# Side-chain swaps in a nanobody against an XRE family regulator

The target is an XRE family transcriptional regulator from Bacillales, possibly a single domain of it: MIRSNLKAIADEAGISISRLSAEINHGKETVRKMYNDDMERYPRELLDKLCKHFNCEPGDLIKFEKDE

The starting binder is a nanobody (VHH): QVQLQESGGGLVQPGSSLRLSCAASGFSIRFLYLHWVRQAPGKGPEWVSIIGPPADSTNYATSVKGRFSISRDNPSKTLYLQMNSLRPEDSAVYYCARGRYSDDGDYSSLSNLDYRGQGTQVTVSS

Co-folded model of the target and the binder:
Amino acid sequence: MIRSNLKAIADEAGISISRLSAEINHGKETVRKMYNDDMERYPRELLDKLCKHFNCEPGDLIKFEKDE
Amino acid sequence: QVQLQESGGGLVQPGSSLRLSCAASGFSIRFLYLHWVRQAPGKGPEWVSIIGPPADSTNYATSVKGRFSISRDNPSKTLYLQMNSLRPEDSAVYYCARGRYSDDGDYSSLSNLDYRGQGTQVTVSS
């Protein structure tokens, strides 16, 4: 299953959903959905903005987890 | 446990340059917001600069803007502060710090910072 890793990254960085939304100029509700792993579709623009902000790759933001 | 260790301070004359280093041990700095703060004798801490995860996401206190430059090297887990055109009022113990988690908080606020080292003394003699 594909999971969002945004919560782990944002918590490590110490940045709130509100602050991150403002810093990347992207809707807070969309950022919140990704943070909470409540997102079925990952917008290309959101991934691009997050990769630029955190200086990372899409594979840092979304992970494939095998079924156990 | 987060550990940060500052180095590179010294005794210099006005107009001199120094480069401070801050080495992280036991953790990655990749996603961290990193700060320099300074504290002169008998005064409270003063925020100096911040760098975000992108190396070009920087800001400075007005008292140092144009003279100081913050940078980071994530592979070596090191934060830097290049200090040029040093003045006697720059004399202080300099600390590197991680920003604390805060809703809509200003990262220039000292209440949102976490100090991890002993600091490095910078003395600019007149």
């Amino acid at each position: 299953m594909i999971r969002s890793n945004l919560k782990a990254i944002a918590d490590e960085a110490g940045i709130s959903i509100s602050r991150l939304s403002a810093e990347i100029n992207h809707g807070k509700e969309t950022v919140r959905k990704m943070y909470n792993d409540d997102m079925e579709r990952y917008p290309r623009e959101l991934l691009d903005k997050l990769c630029k902000h955190f200086n990372c790759e899409p594979g840092d933001l979304i992970k494939f987890e095998k079924d156990e | 446990q987060v550990q940060l260790q500052e180095s590179g301070g010294g005794l210099v004359q006005p107009g001199s340059s120094l480069r401070l280093s801050c080495a992280a041990s036991g953790f990655s700095i990749r996603f961290l917001y990193l700060h320099w703060v300074r504290q002169a004798p008998g005064k409270g801490p003063e925020w100096v600069s911040i760098i975000g995860p992108p190396a070009d996401s920087t800001n400075y206190a007005t008292s140092v803007k144009g003279r100081f430059s913050i940078s980071r090297d994530n592979p070596s887990k090191t934060l830097y502060l290049q200090m040029n055109s040093l003045r006697p009022e720059d004399s202080a113990v300099y600390y590197c710090a991680r920003g604390r988690y805060s809703d809509d908080g200003d990262y220039s606020s000292l209440s949102n910072l976490d100090y991890r080292g002993q600091g490095t003394q910078v003395t600019v003699s007149s």

Residues are numbered sequentially along each chain, not by an antibody scheme. All structures and binding changes here come from computer predictions, not measurements.

At the site, the binder's CDR1 loop lays Phe31 against target Ile9, Phe54 and Cys56, and Tyr33 against target Ala13, Ile15 and His53, while Arg30 pairs with target Asp60. In CDR2, Pro53 and Pro54 rest on target Phe54 and His53, respectively. CDR3 follows the target from Glu12 to Arg19. Each variant is made from the parent sequence, meaning the best design so far, and compared with it.

Variant 1. Gly99Ala renders the binder less sticky toward the target in the prediction. Binder Gly99 in CDR3 only grazes target Ala13, and the alanine variant cannot be placed reliably, so the contacts leave the loss unexplained.

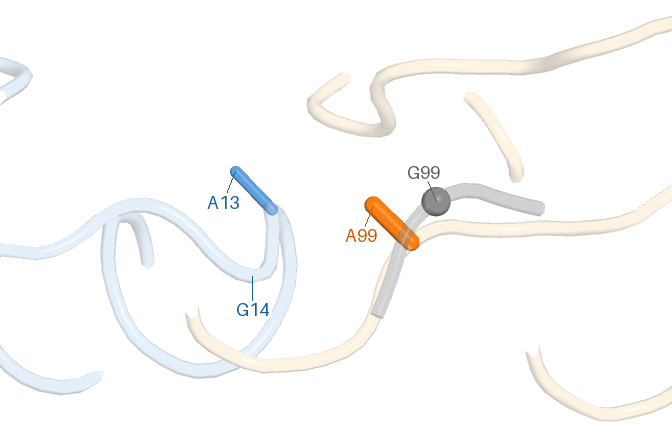
Gly99Ala is shown near target Ala13 and Gly14, with the old residue gray, the new one orange and the target's residues blue. Each close-up shows one of several predicted models, with close polar atoms joined by dashes; only those that persist from model to model count as bonds in the text.

Variant 2. Once Arg30Leu is made, the binder is expected to grip far more loosely than the parent sequence does. Leucine cannot replace arginine's salt bridge to target Asp60, and no dependable binding mode emerges. The charge pair probably helps anchor CDR1.

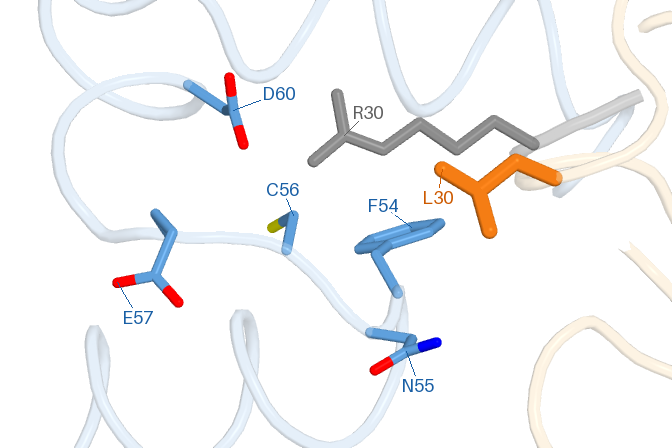
Arg30Leu is shown with target Phe54, Asn55, Cys56, Glu57 and Asp60.

Variant 3. Introduced into CDR3, Arg98Thr has essentially no effect on predicted binding. The arginine's hydrogen bond to the target Glu12 backbone disappears, while binder Tyr101 gains hydrogen bonds to target Ser16 and Glu23, which may compensate. The swap is not kept.

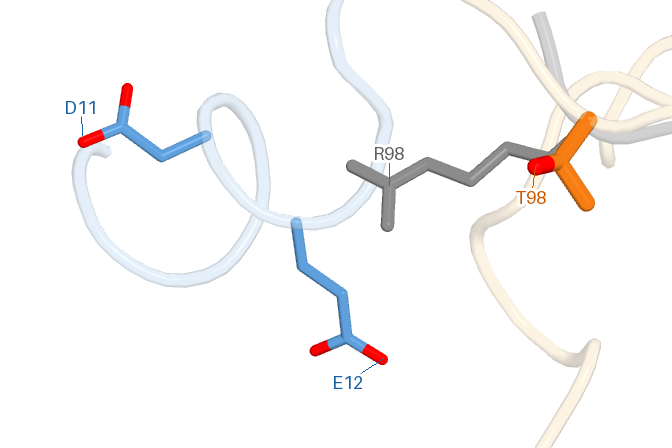
Arg98Thr is shown beside target Asp11 and Glu12.

Variant 4. The computed binding call for Arg98His is no real change. Histidine also gives up the bond to target Glu12, this time without gains elsewhere, suggesting that the bond is dispensable. Binder Arg98 stays.

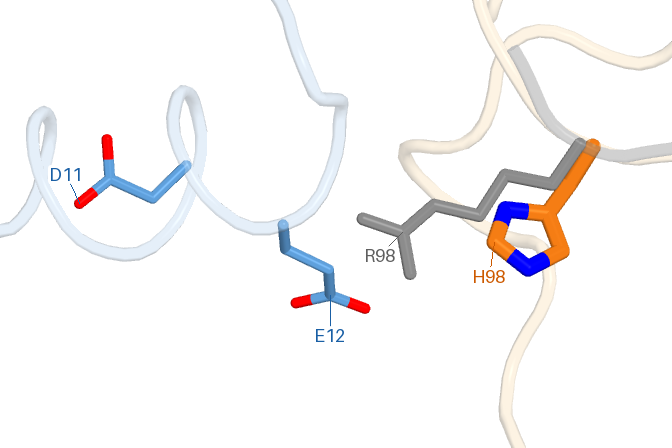
Arg98His is shown beside target Asp11 and Glu12.

Variant 5. Modelling places Gly105Tyr about level with the parent sequence. This CDR3 glycine hydrogen-bonds through its backbone to target Arg19, which tyrosine merely brushes. The ring seems tolerated but adds little, and it is not kept.

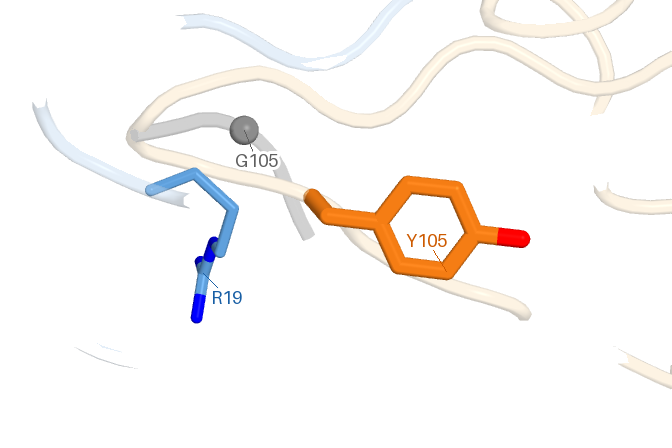
Gly105Tyr is shown with target Arg19.

Variant 6. With Tyr33Glu, binding is predicted to be severely compromised. Tyrosine covers target Ala13, Ile15 and His53 and hydrogen-bonds to the histidine, whereas the glutamate variant finds no convincing fit. A charged carboxylate is probably a poor substitute for a ring on this largely nonpolar patch.

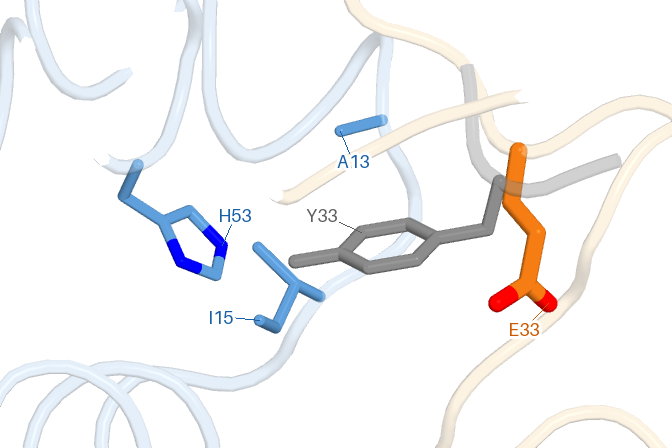
Tyr33Glu is shown with target Ala13, Ile15 and His53.

Variant 7. Pro54Ile makes the modelled binder less sticky. Proline rests on target His53, but with isoleucine the complex becomes uncertain. A bulkier, branched hydrophobic side chain may fit this part of CDR2 poorly.

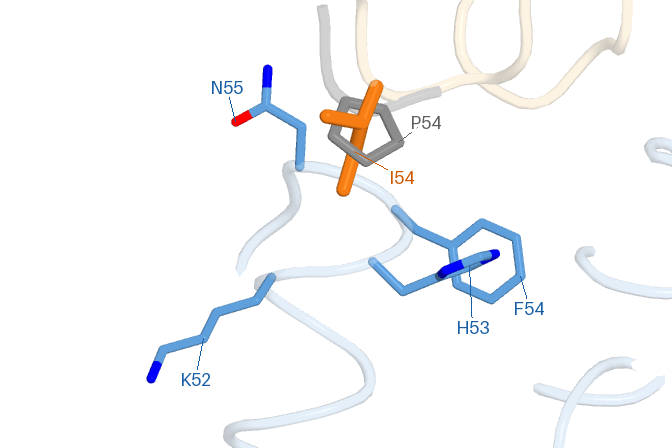
Pro54Ile is shown with target Lys52, His53, Phe54 and Asn55.

Variant 8. Once Pro54Asn is made, the binder is expected to grip more tightly. Proline's packing gives way to a hydrogen bond with the target Lys52 backbone and a backbone-to-backbone bond with target His53. Unlike proline, asparagine offers both a backbone NH and a side-chain amide, which plausibly suit this exposed main chain. This variant becomes the parent sequence.

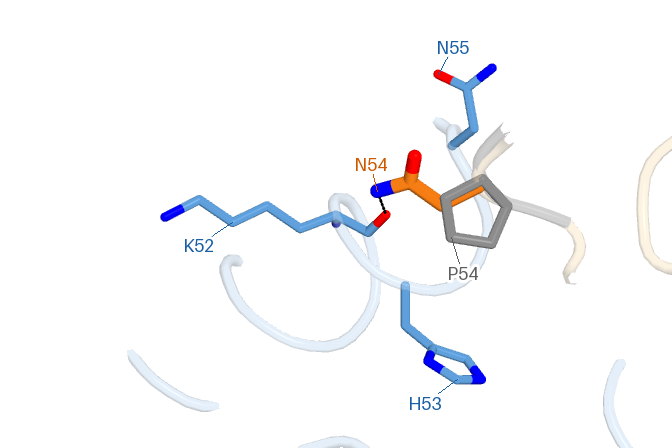
Pro54Asn is shown with target Lys52, His53 and Asn55.

Variant 9. Introducing Asn54Glu greatly impairs predicted binding. Asparagine bonds to the backbone of target Lys52 and His53, while the glutamate variant has no reliable placement. Glutamate's side chain cannot donate a hydrogen bond, and its charge may sit badly near backbone carbonyls. Binder Asn54 stays.

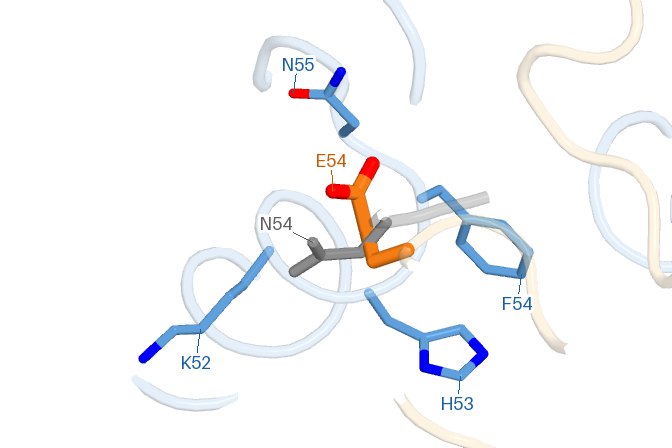
Asn54Glu is shown with target Lys52, His53, Phe54 and Asn55.

Variant 10. The computed call for Ala55Pro/Asn112Ser is a gain. Neither original residue touches the target steadily. Afterward, binder Pro55 skims target Asn55, Ser112 in CDR3 still has no steady partner, and binder Arg98 recovers its bond to the target Glu12 backbone. Proline might stiffen CDR2, but neither swap can be credited alone. Both carry forward.

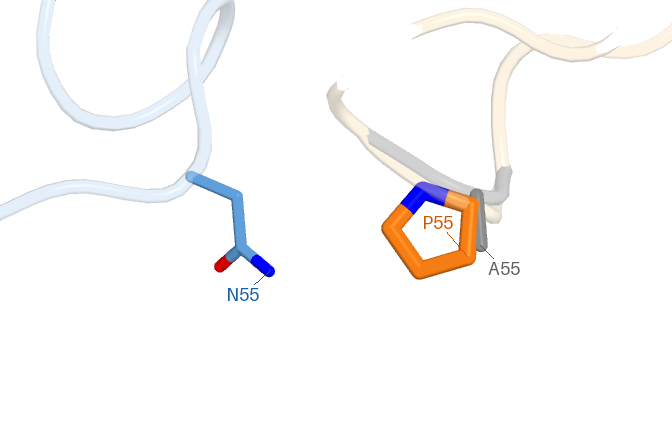
Ala55Pro is shown beside target Asn55.

Variant 11. Modelling places Asp106Tyr below the parent sequence. This CDR3 position trades a faint contact with target Arg19 for one with target Glu23. Binder Arg98 also loses its bond to target Glu12, and binder Asp103 leaves target Ser18, so the ring may disturb the wider loop. The swap is dropped.

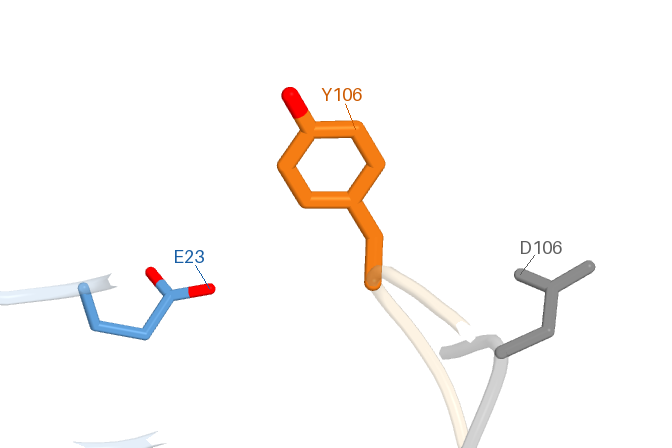
Asp106Tyr is shown near target Glu23, with the old binder laid onto the new pose.

Variant 12. With Gly52Arg, binding is predicted to improve. The CDR2 glycine has no lasting contact, whereas arginine forms a salt bridge with target Glu23, and binder Pro55 settles against target Asn55. The new charge pair apparently outweighs any repulsion from nearby target Arg19. The swap joins the parent sequence.

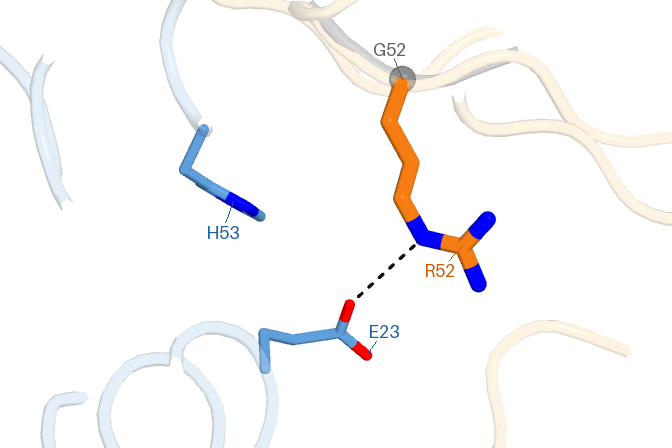
Gly52Arg is shown with target Glu23 and His53.

Variant 13. Ser28Thr/Leu32Ala/Tyr101Leu renders the modelled binder less sticky. In CDR1, Thr28 turns a glancing contact with target Glu12 into packing and a hydrogen bond, but binder Ala32 and Arg98 lose hold of that residue. Binder Leu101 keeps the backbone bonds to target Gly14 and Ser16 and the contact with Ile15, yet lacks tyrosine's contact with target Arg19. The cause cannot be pinned on one swap, and the set is dropped.

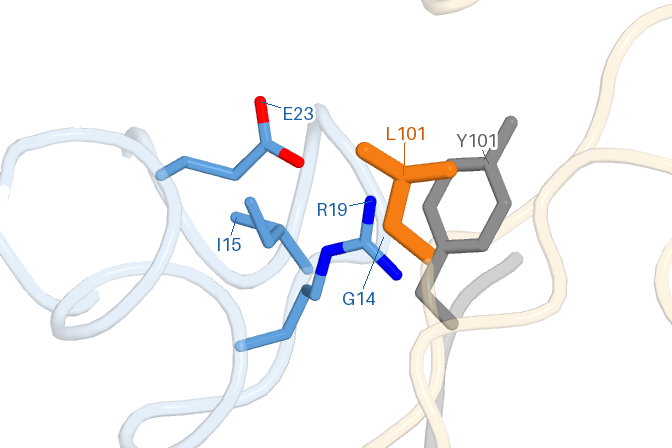
Tyr101Leu is shown with target Gly14, Ile15, Arg19 and Glu23.

Variant 14. Once Leu32Ala/Gly105Ser/Ser109Asp is made, the binder is expected to grip more tightly. Binder Ser105 turns a light touch on target Arg19 into a backbone hydrogen bond, while position 109 has no steady contact before or after. Binder Ala32 and Arg98 let go of target Glu12, and binder Pro55 loses its packing against target Asn55. In exchange, binder Phe31 spreads onto target Glu12 and Ala13, and binder Arg100 meets target Gly14. The smaller alanine may give its neighbor room, though no swap is isolated here. All three carry forward.

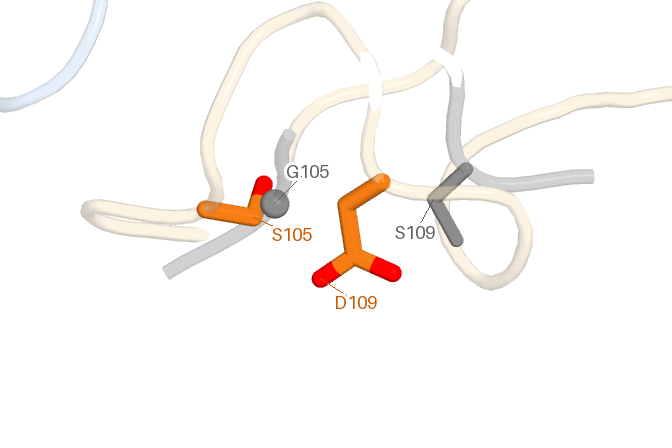
Gly105Ser/Ser109Asp is shown, with no target residue close enough to be drawn.

Variant 15. Introducing Asp104Asn leaves predicted binding about the same. The CDR3 aspartate leans on target Ser18, and asparagine makes no steady contact, suggesting that neither this contact nor the charge matters much. The parent sequence stands.

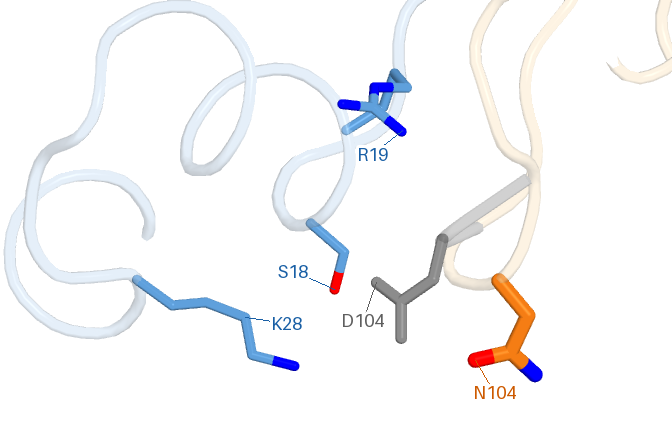
Asp104Asn is shown with target Ser18, Arg19 and Lys28.

Variant 16. The computed call for Phe31Asn/Asn54Lys is a large loss. The pair removes both the ring lying on target Ile9, Glu12, Ala13 and Phe54 and the asparagine bonded to the target backbone at Lys52 and His53. No trustworthy complex results. Either swap could be responsible, and neither is kept.

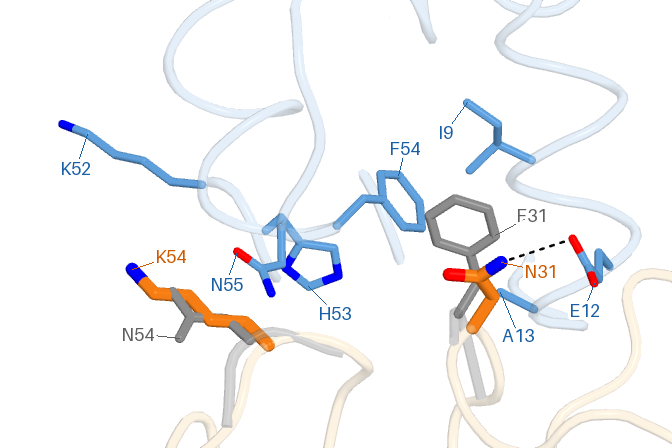
Phe31Asn/Asn54Lys is shown with target residues including Ile9, Glu12, Ala13, Lys52, His53 and Phe54.

Variant 17. Modelling places Gly99Thr about level with the parent sequence. Glycine grazes target Ala13 and Gly14, and threonine adds light touches on Ile15 and Arg19. Binder Tyr33 and Asn54 gain packing while Phe31, Arg100 and Tyr101 lose some, perhaps an even trade. Since threonine is tolerated here, size alone is unlikely to explain the loss with alanine in the starting design. The swap is not kept.

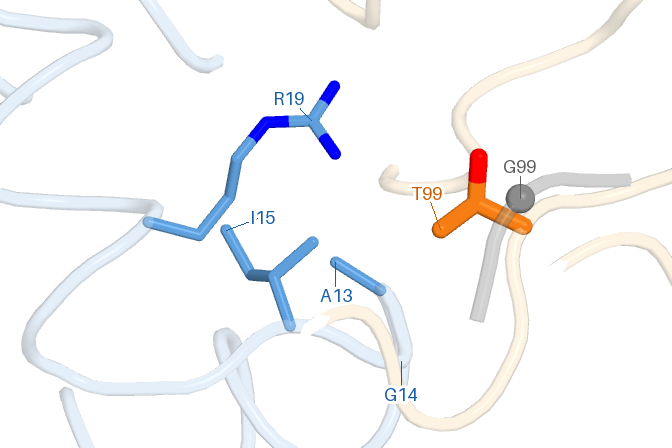
Gly99Thr is shown with target Ala13, Gly14, Ile15 and Arg19.

The best design overall is variant 14, carrying Leu32Ala/Gly52Arg/Pro54Asn/Ala55Pro/Gly105Ser/Ser109Asp/Asn112Ser. Its interface is modelled with confidence, and it is predicted to bind far better than the starting nanobody.

Its sequence is: QVQLQESGGGLVQPGSSLRLSCAASGFSIRFAYLHWVRQAPGKGPEWVSIIRPNPDSTNYATSVKGRFSISRDNPSKTLYLQMNSLRPEDSAVYYCARGRYSDDSDYSDLSSLDYRGQGTQVTVSS

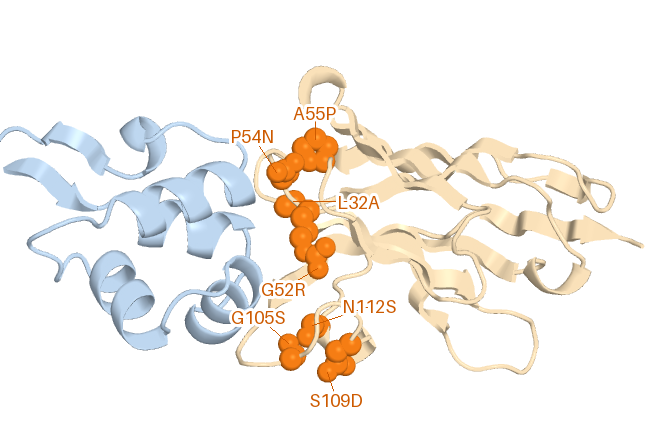
The whole final complex is shown with the target pale blue, the binder pale orange and the side chains that differ from the start as orange spheres.

Against this target, the predictions favor a CDR1 with positively charged Arg30 facing target Asp60 and aromatic rings over the patch formed by target Ile9, Ala13, Ile15, His53 and Phe54. The evidence is firmer for binder Tyr33 than for Phe31, which is changed only in combination. In CDR2, they favor Arg52 reaching target Glu23 and a small, neutral hydrogen-bond donor, Asn54, against the target backbone.

CDR3 holds the target's Glu12 to Arg19 stretch largely through hydrogen bonds involving backbone atoms, from binder positions 100, 101, 103 and 105, and it tolerates the swaps tried at 98, 104 and 105. The predictions argue against leucine at binder position 30, glutamate at 33 or 54, isoleucine at 54, alanine at 99 and tyrosine at 106.